The starting design, a 66-residue minibinder, sat with its second and third helices and the loop between them against a largely helical face of its target, a RelE/ParE family type II toxin from Thomasclavelia ramosa. All structures and changes in binding were computed, and none was verified experimentally.

Target: MDLNYKIEYTDSAINDLNHIVSYLSDYGNPMIITNFKNEIKRSLDNIKFFPKSHTIVFNQHGYDYYKLIIKNYIFIYHIDENNCKIIIFRIFHELEDYQNKLGY

Starting design: FTREEAERAMRRIEERILRRYGSRRIERELRRKFKIFLLFYFVFGSLRAFLQFFEESLEETAERLA

Predicted structure:
Amino acid sequence: MDLNYKIEYTDSAINDLNHIVSYLSDYGNPMIITNFKNEIKRSLDNIKFFPKSHTIVFNQHGYDYYKLIIKNYIFIYHIDENNCKIIIFRIFHELEDYQNKLGY
Amino acid sequence: FTREEAERAMRRIEERILRRYGSRRIERELRRKFKIFLLFYFVFGSLRAFLQFFEESLEETAERLA
Repeated sequence: MDLNYKIEYTDSAINDLNHIVSYLSDYGNPMIITNFKNEIKRSLDNIKFFPKSHTIVFNQHGYDYYKLIIKNYIFIYHIDENNCKIIIFRIFHELEDYQNKLGY
Repeated sequence: FTREEAERAMRRIEERILRRYGSRRIERELRRKFKIFLLFYFVFGSLRAFLQFFEESLEETAERLA
């Protein structure tokens, strides 16, 4: 019963998160950054056990893509069930038109 | 990977960037970001992905301040 999904990020998602954390480091206060980190940990731990509990926002190439909201950010992910991986595809700010940016 | 492994690899990246840009202001800002970015090591499933996340931030910061 130890089959937890591993979290992986696409190169685009890594870049997305980099820009978010860089922004927070320049303009946010330490409490905002710490809270964001803690919420990410909580949410990622949750989807490792309940990977299909969030809203599906589109389907592409045989994958359902889920929306996970963490603070003011939207994590788009899909599940590689064969390899027990959760793939974070992109990360957007809640005010962004992520559907347009994904070509959806 | 462990926090200690991540921190060790991050220091190598920081040193390389500081050697290239080499100002006291840049050094101070990179050290501040080092601490912040290290908080996120557990978010990534591989050391490579985490170091990519960290290195891109430091390079962008150094270029902006240069």

Binder F37, F40, V43, F44 and F53 covered a hydrophobic patch comprising target Y9, L17, V21, I33, F36 and I40. At one edge, binder R32, K33 and R64 formed salt bridges with target D26; at another, binder F42 lay against target K37 and K41. Mutations refer to the binder, and each mutant was made from and compared with the current lead, initially the starting design.

F53V+S57Q was examined, and predicted binding was greatly diminished. F53 had rested on target L17, N18 and V21, and S57 had hydrogen-bonded to target S22. The mutant could not be placed reliably, but valine may be too short to replace the ring.

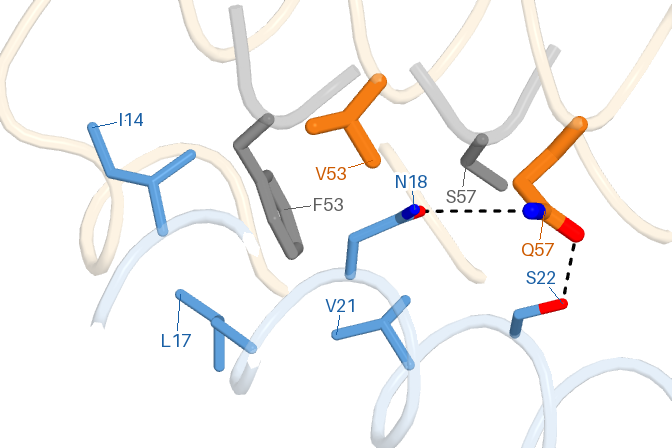
F53V+S57Q near target L17, N18, V21 and S22, with old side chains gray, new ones orange and target residues blue. Dashes in these pictures mark polar contacts in a single prediction; some don't hold up in repeat predictions, and the text doesn't count them.

K33R+F40Y+F44T+R64A sharply lowered predicted affinity. It altered two partners of target D26 and two phenylalanines on the hydrophobic patch. Added polarity on that patch may have been costly, although no dependable model of the complex emerged.

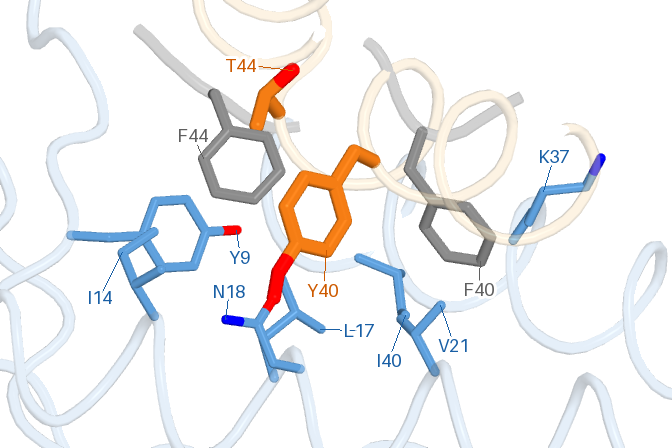
F40Y and F44T with target Y9, L17, V21, K37 and I40.

Introducing F37Y+E60D left computed affinity about unchanged, and the mutant was not kept. Y37 still packed on target V21 and added hydrogen bonds to the backbone of target N18 and S22, suggesting room for a polar group. Binder K33 replaced S57 as a partner of target S22, while D60 lost the marginal contacts of E60.

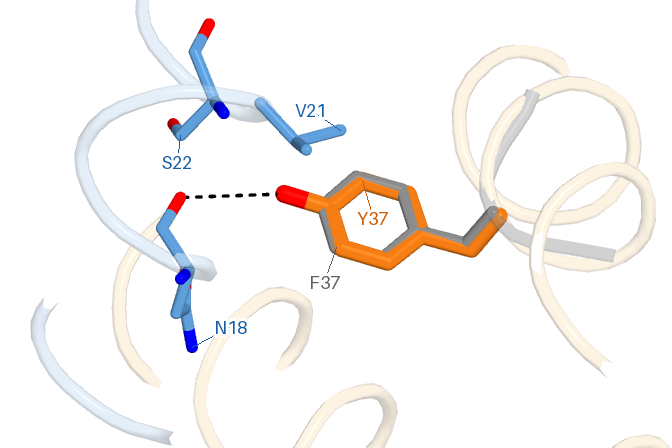
F37Y with target N18, V21 and S22.

R32N+Q52E rendered the binder less potent in the prediction. R32 had bonded to target D26 and the backbone of target S25, and Q52 had packed on target I14. The mutant's placement was uncertain, but asparagine lacks the reach and charge for that salt bridge.

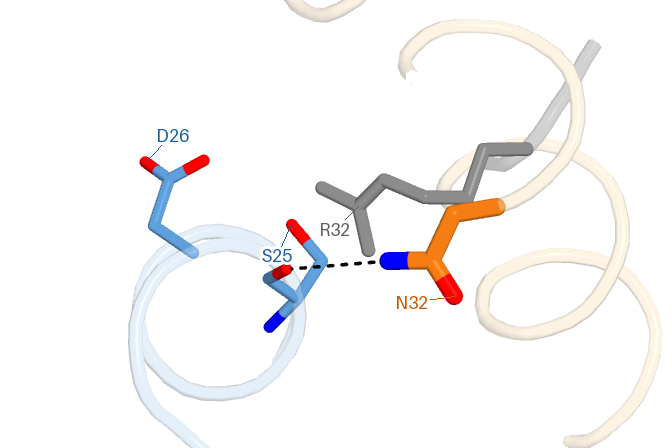
R32N with target S25 and D26.

With F42M+F44Y+F53L+E60G, modelled binding was much weaker. The replaced phenylalanines had contacted target K37 and K41 (F42), Y9 and L17 (F44), and L17, N18 and V21 (F53). No trustworthy binding mode was found, and no single mutation could be blamed.

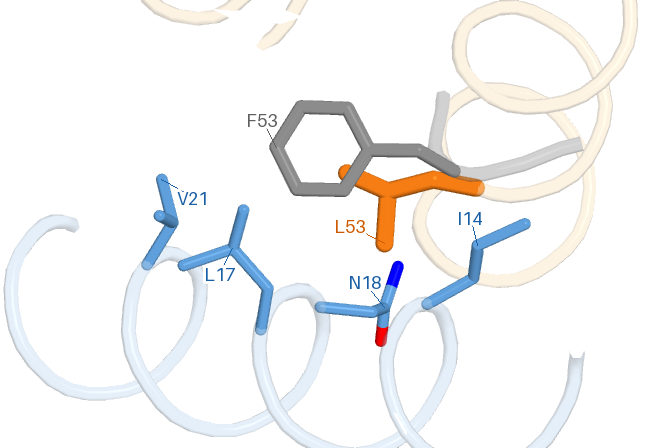
F53L, laid onto the earlier design's pose, with target I14, L17, N18 and V21.

F37Y+F42Y+V43Y+R64W caused a steep fall in predicted affinity and left the binding geometry unresolved. V43 had fitted against target Y9 and I40, where tyrosine may be too bulky, and tryptophan could not replace the salt bridge from R64 to target D26.

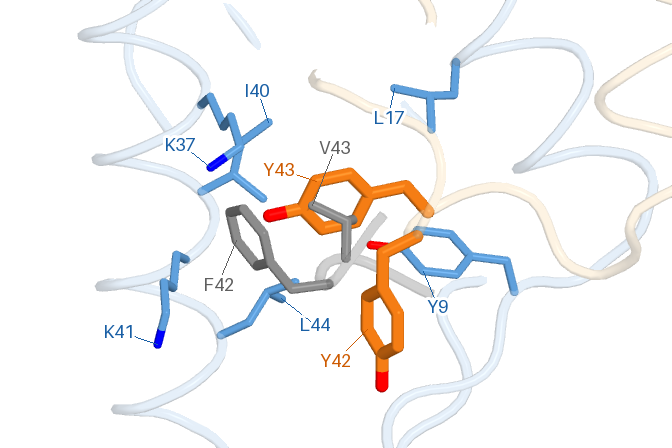
V43Y and F42Y with target Y9, K37, I40 and K41.

Introducing F42D+F50V decreased computed affinity. D42 formed a salt bridge with target K37 and still touched target K41, but binder V43 and F44 left target Y9, and Q52 left target I14. F50 made no lasting target contact, so any effect of shrinking it was probably indirect.

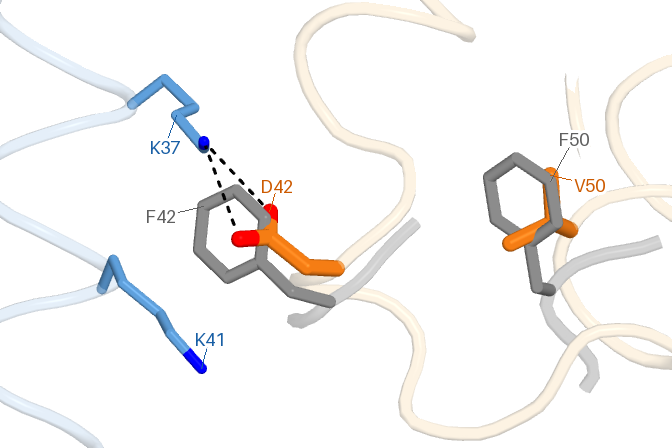
F42D+F50V with target K37 and K41.

F42Q+V43W was predicted to make the binder far less potent. No reliable complex was obtained, but as with V43Y, a large ring may have crowded the space that valine occupied beside target Y9 and I40.

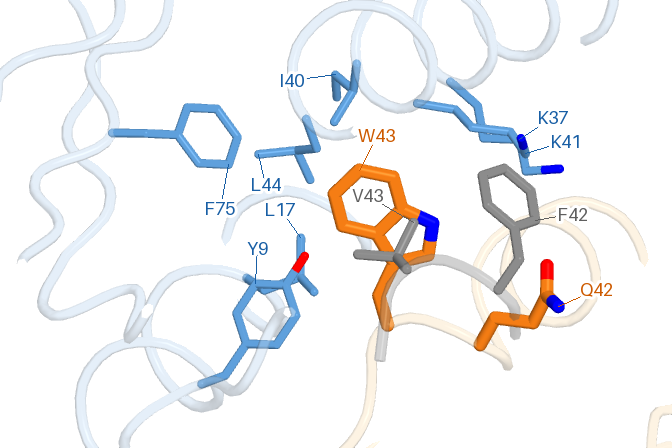
V43W and F42Q with target Y9, K37, I40 and K41.

When F42D+E56Q was examined, predicted binding was greatly enhanced, and this mutant became the current lead. D42 again paired with target K37, a carboxylate plausibly suiting this lysine-rich edge better than a phenyl ring. Binder V43 shifted its packing from target Y9 to K41, while Q56, like E56, only grazed the target. Since F42D had also appeared in a weaker mutant, its accompanying mutation evidently mattered.

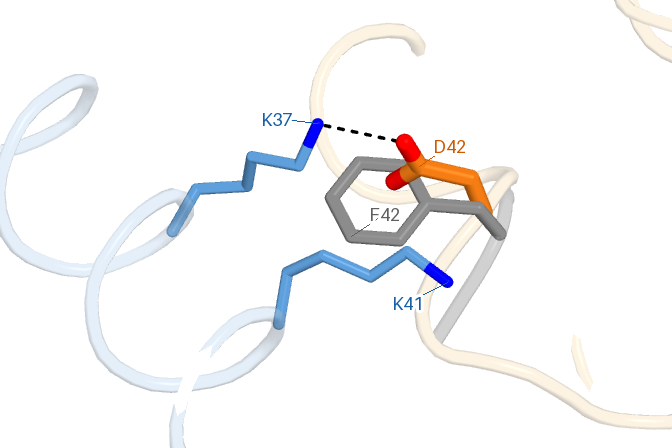
F42D with target K37 and K41.

K33R+F37R lowered modelled affinity substantially. R33 retained the salt bridge to target D26, but binder R32 lost its own. R37 hydrogen-bonded to target N18 without the packing on target V21 that F37 had provided, and binder F44 lost contact with target Y9.

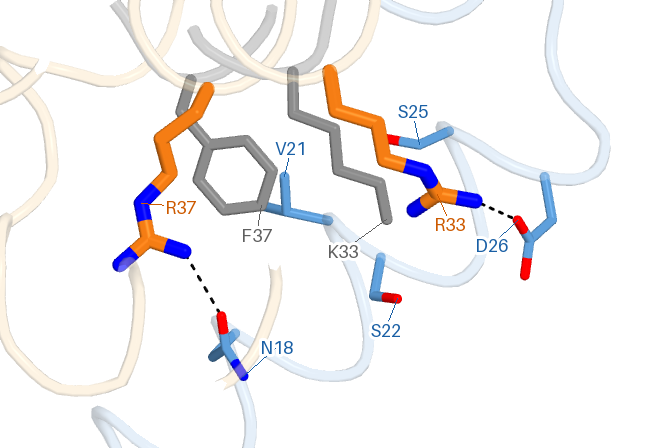
K33R+F37R with target N18, V21, S22, S25 and D26.

Introducing F1P+E27R+F37R+R48E increased predicted affinity, and all four mutations were carried forward in the new lead. This time R37 both packed on target V21 and hydrogen-bonded to target N18 and S22, as suits a long aliphatic stem with a polar tip. Binder Q56 gained a hydrogen bond to target N18, while K33 released target S25 and D26. The other mutated positions made no persistent target contact, but indirect contributions could not be excluded.

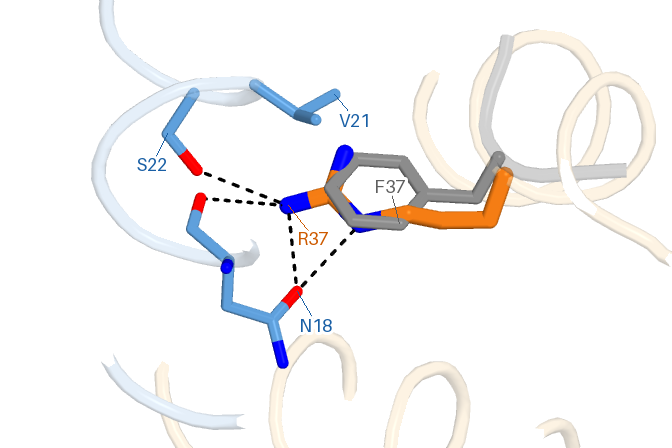
F37R with target N18, V21 and S22.

L39H+F40Y+D42N+V43I left the binder less potent by computation. Y40 and I43 preserved their predecessors' contacts, and Y40 added a hydrogen bond to the backbone of target I33. However, neutral N42 lost the salt bridge to target K37, and H39 lost a backbone hydrogen bond to the same lysine, which may explain the decline.

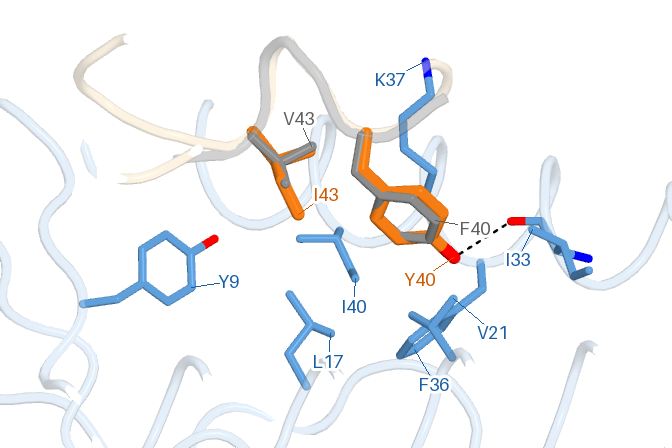
V43I and F40Y with target Y9, V21, I33, F36, K37 and I40.

For L39I+F44D, predicted binding was severely diminished, and the binder's position became uncertain. F44 had covered target Y9 and L17, where burying a carboxylate would probably be costly. L39I may also have disturbed the backbone bond to target K37.

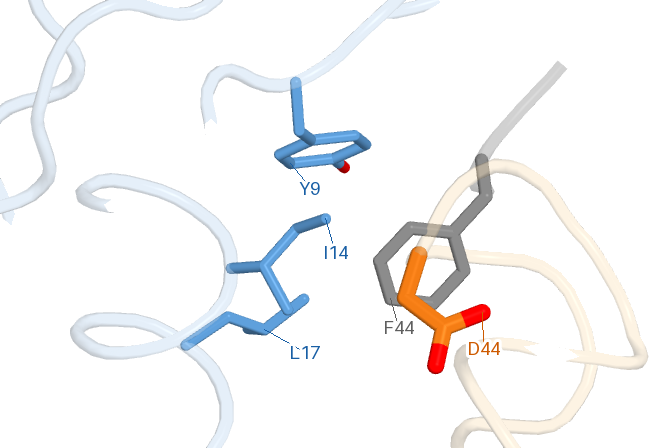
F44D with target Y9, I14 and L17.

K33E+S57D kept modelled affinity roughly unchanged and was not adopted. E33 lost the hydrogen bond from K33 to target S22, and D57 remained peripheral. Binder R32 lost its salt bridge to target D26, perhaps offset by a new hydrogen bond from Q56 to target N15.

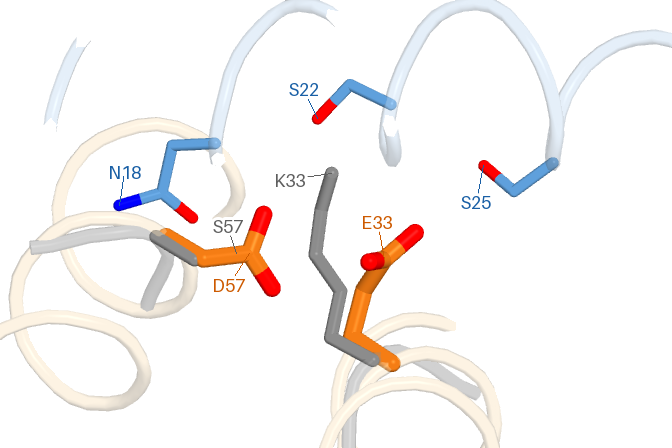
S57D and K33E with target N18, S22 and S25.

Introducing R32P+E60T decreased predicted affinity. P32 made neither of the arginine's bonds to target S25 and D26, and proline could also distort the second helix, where R37 lost its bond to the backbone of target N18. T60 gave up only glancing contacts.

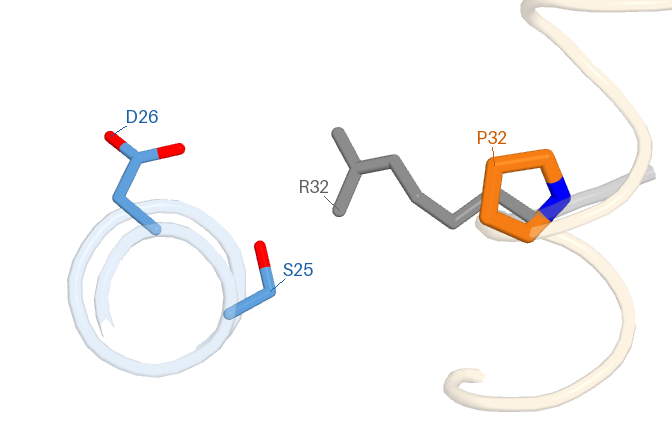
R32P with target S25 and D26.

D42Q+F53Y made the binder much less potent in the model. Q42 lacked the salt bridge to target K37, and binder L39 and V43 also lost hold of that lysine. Y53 stayed on target L17 and N18 but no longer packed on target I14, so either mutation could have contributed.

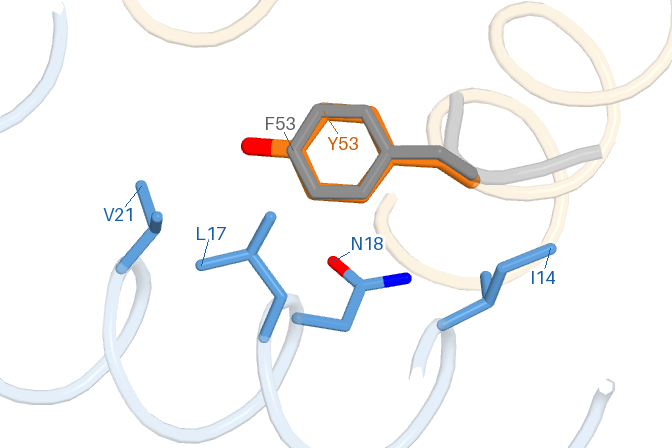
F53Y with target I14, L17, N18 and V21.

On examination of Q52R+S57H, computed binding was diminished. R52 replaced a hydrogen bond to target D11 with a salt bridge but lost the packing on target I14, while H57 only brushed the surface. An exposed ion pair may have been poor compensation for that packing.

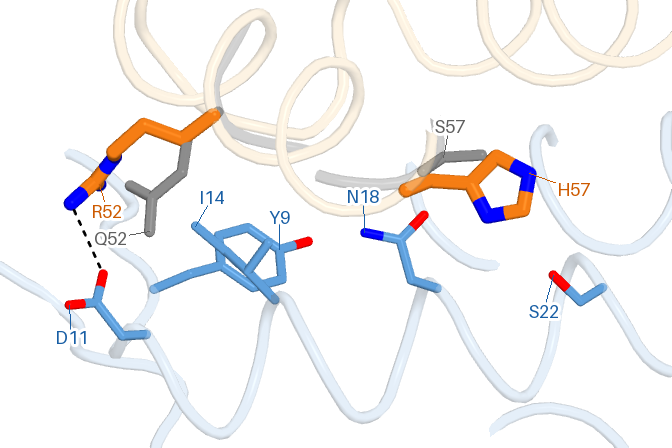
Q52R+S57H with target D11, I14, N18 and S22.

R32D+F44L lowered predicted affinity. D32 lost the bonds to target S25 and D26 and brought a like charge toward the latter. L44 still reached target Y9 but not L17, suggesting that leucine covered this patch less fully than phenylalanine.

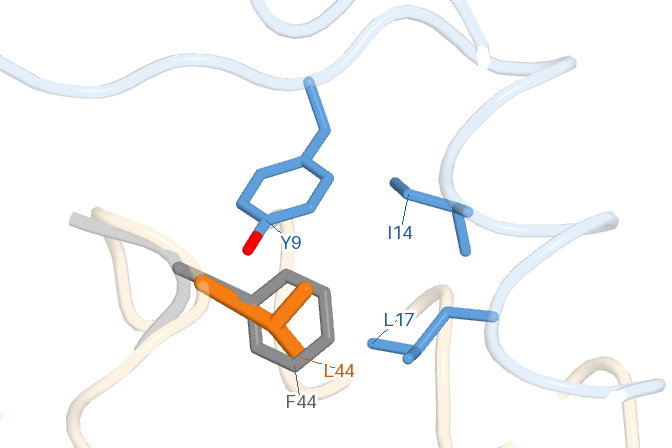
F44L with target Y9, I14 and L17.

The best design overall carried F1P+E27R+F37R+F42D+R48E+E56Q. It had a confidently modelled interface and was predicted to bind far better than the starting design.

Final design: PTREEAERAMRRIEERILRRYGSRRIRRELRRKFKIRLLFYDVFGSLEAFLQFFEQSLEETAERLA

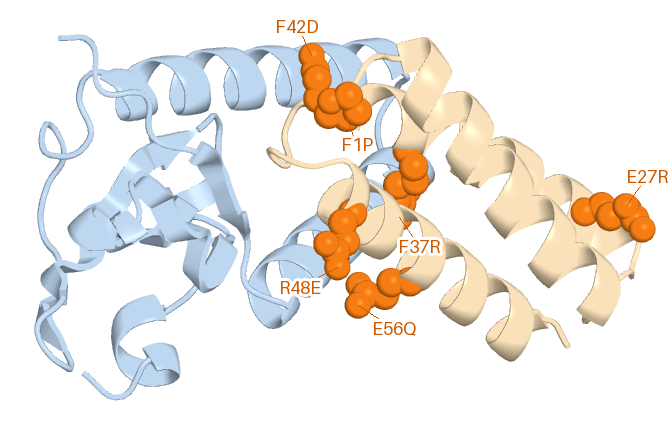
The final complex, with the target pale blue, the binder pale orange and side chains differing from the start as orange spheres.

The predictions favored a hydrophobic center with a polar rim matched to the target's charges, although mutations were always combined and individual preferences were therefore inferred. The center called for phenylalanine at binder 40 (on target V21, I33 and F36), 44 (on target Y9 and L17) and 53 (on target I14, L17 and N18), with a compact valine at 43, whose backbone bonded to target Y9.

Around the rim, the favored binder residues were aspartate at 42 for target K37, arginine at 32 for target S25 and D26, and glutamines at 52 and 56 for target D11, I14, N15 and N18. Binder position 37 suited a side chain, such as arginine, able to cover target V21 while bonding to target N18 and S22. Binder positions 33, 57 and 60 appeared more tolerant. The predictions argued against large rings at binder 43, smaller or more polar residues at 44 and 53, neutralizing D42, and replacing R32 with a short side chain or proline.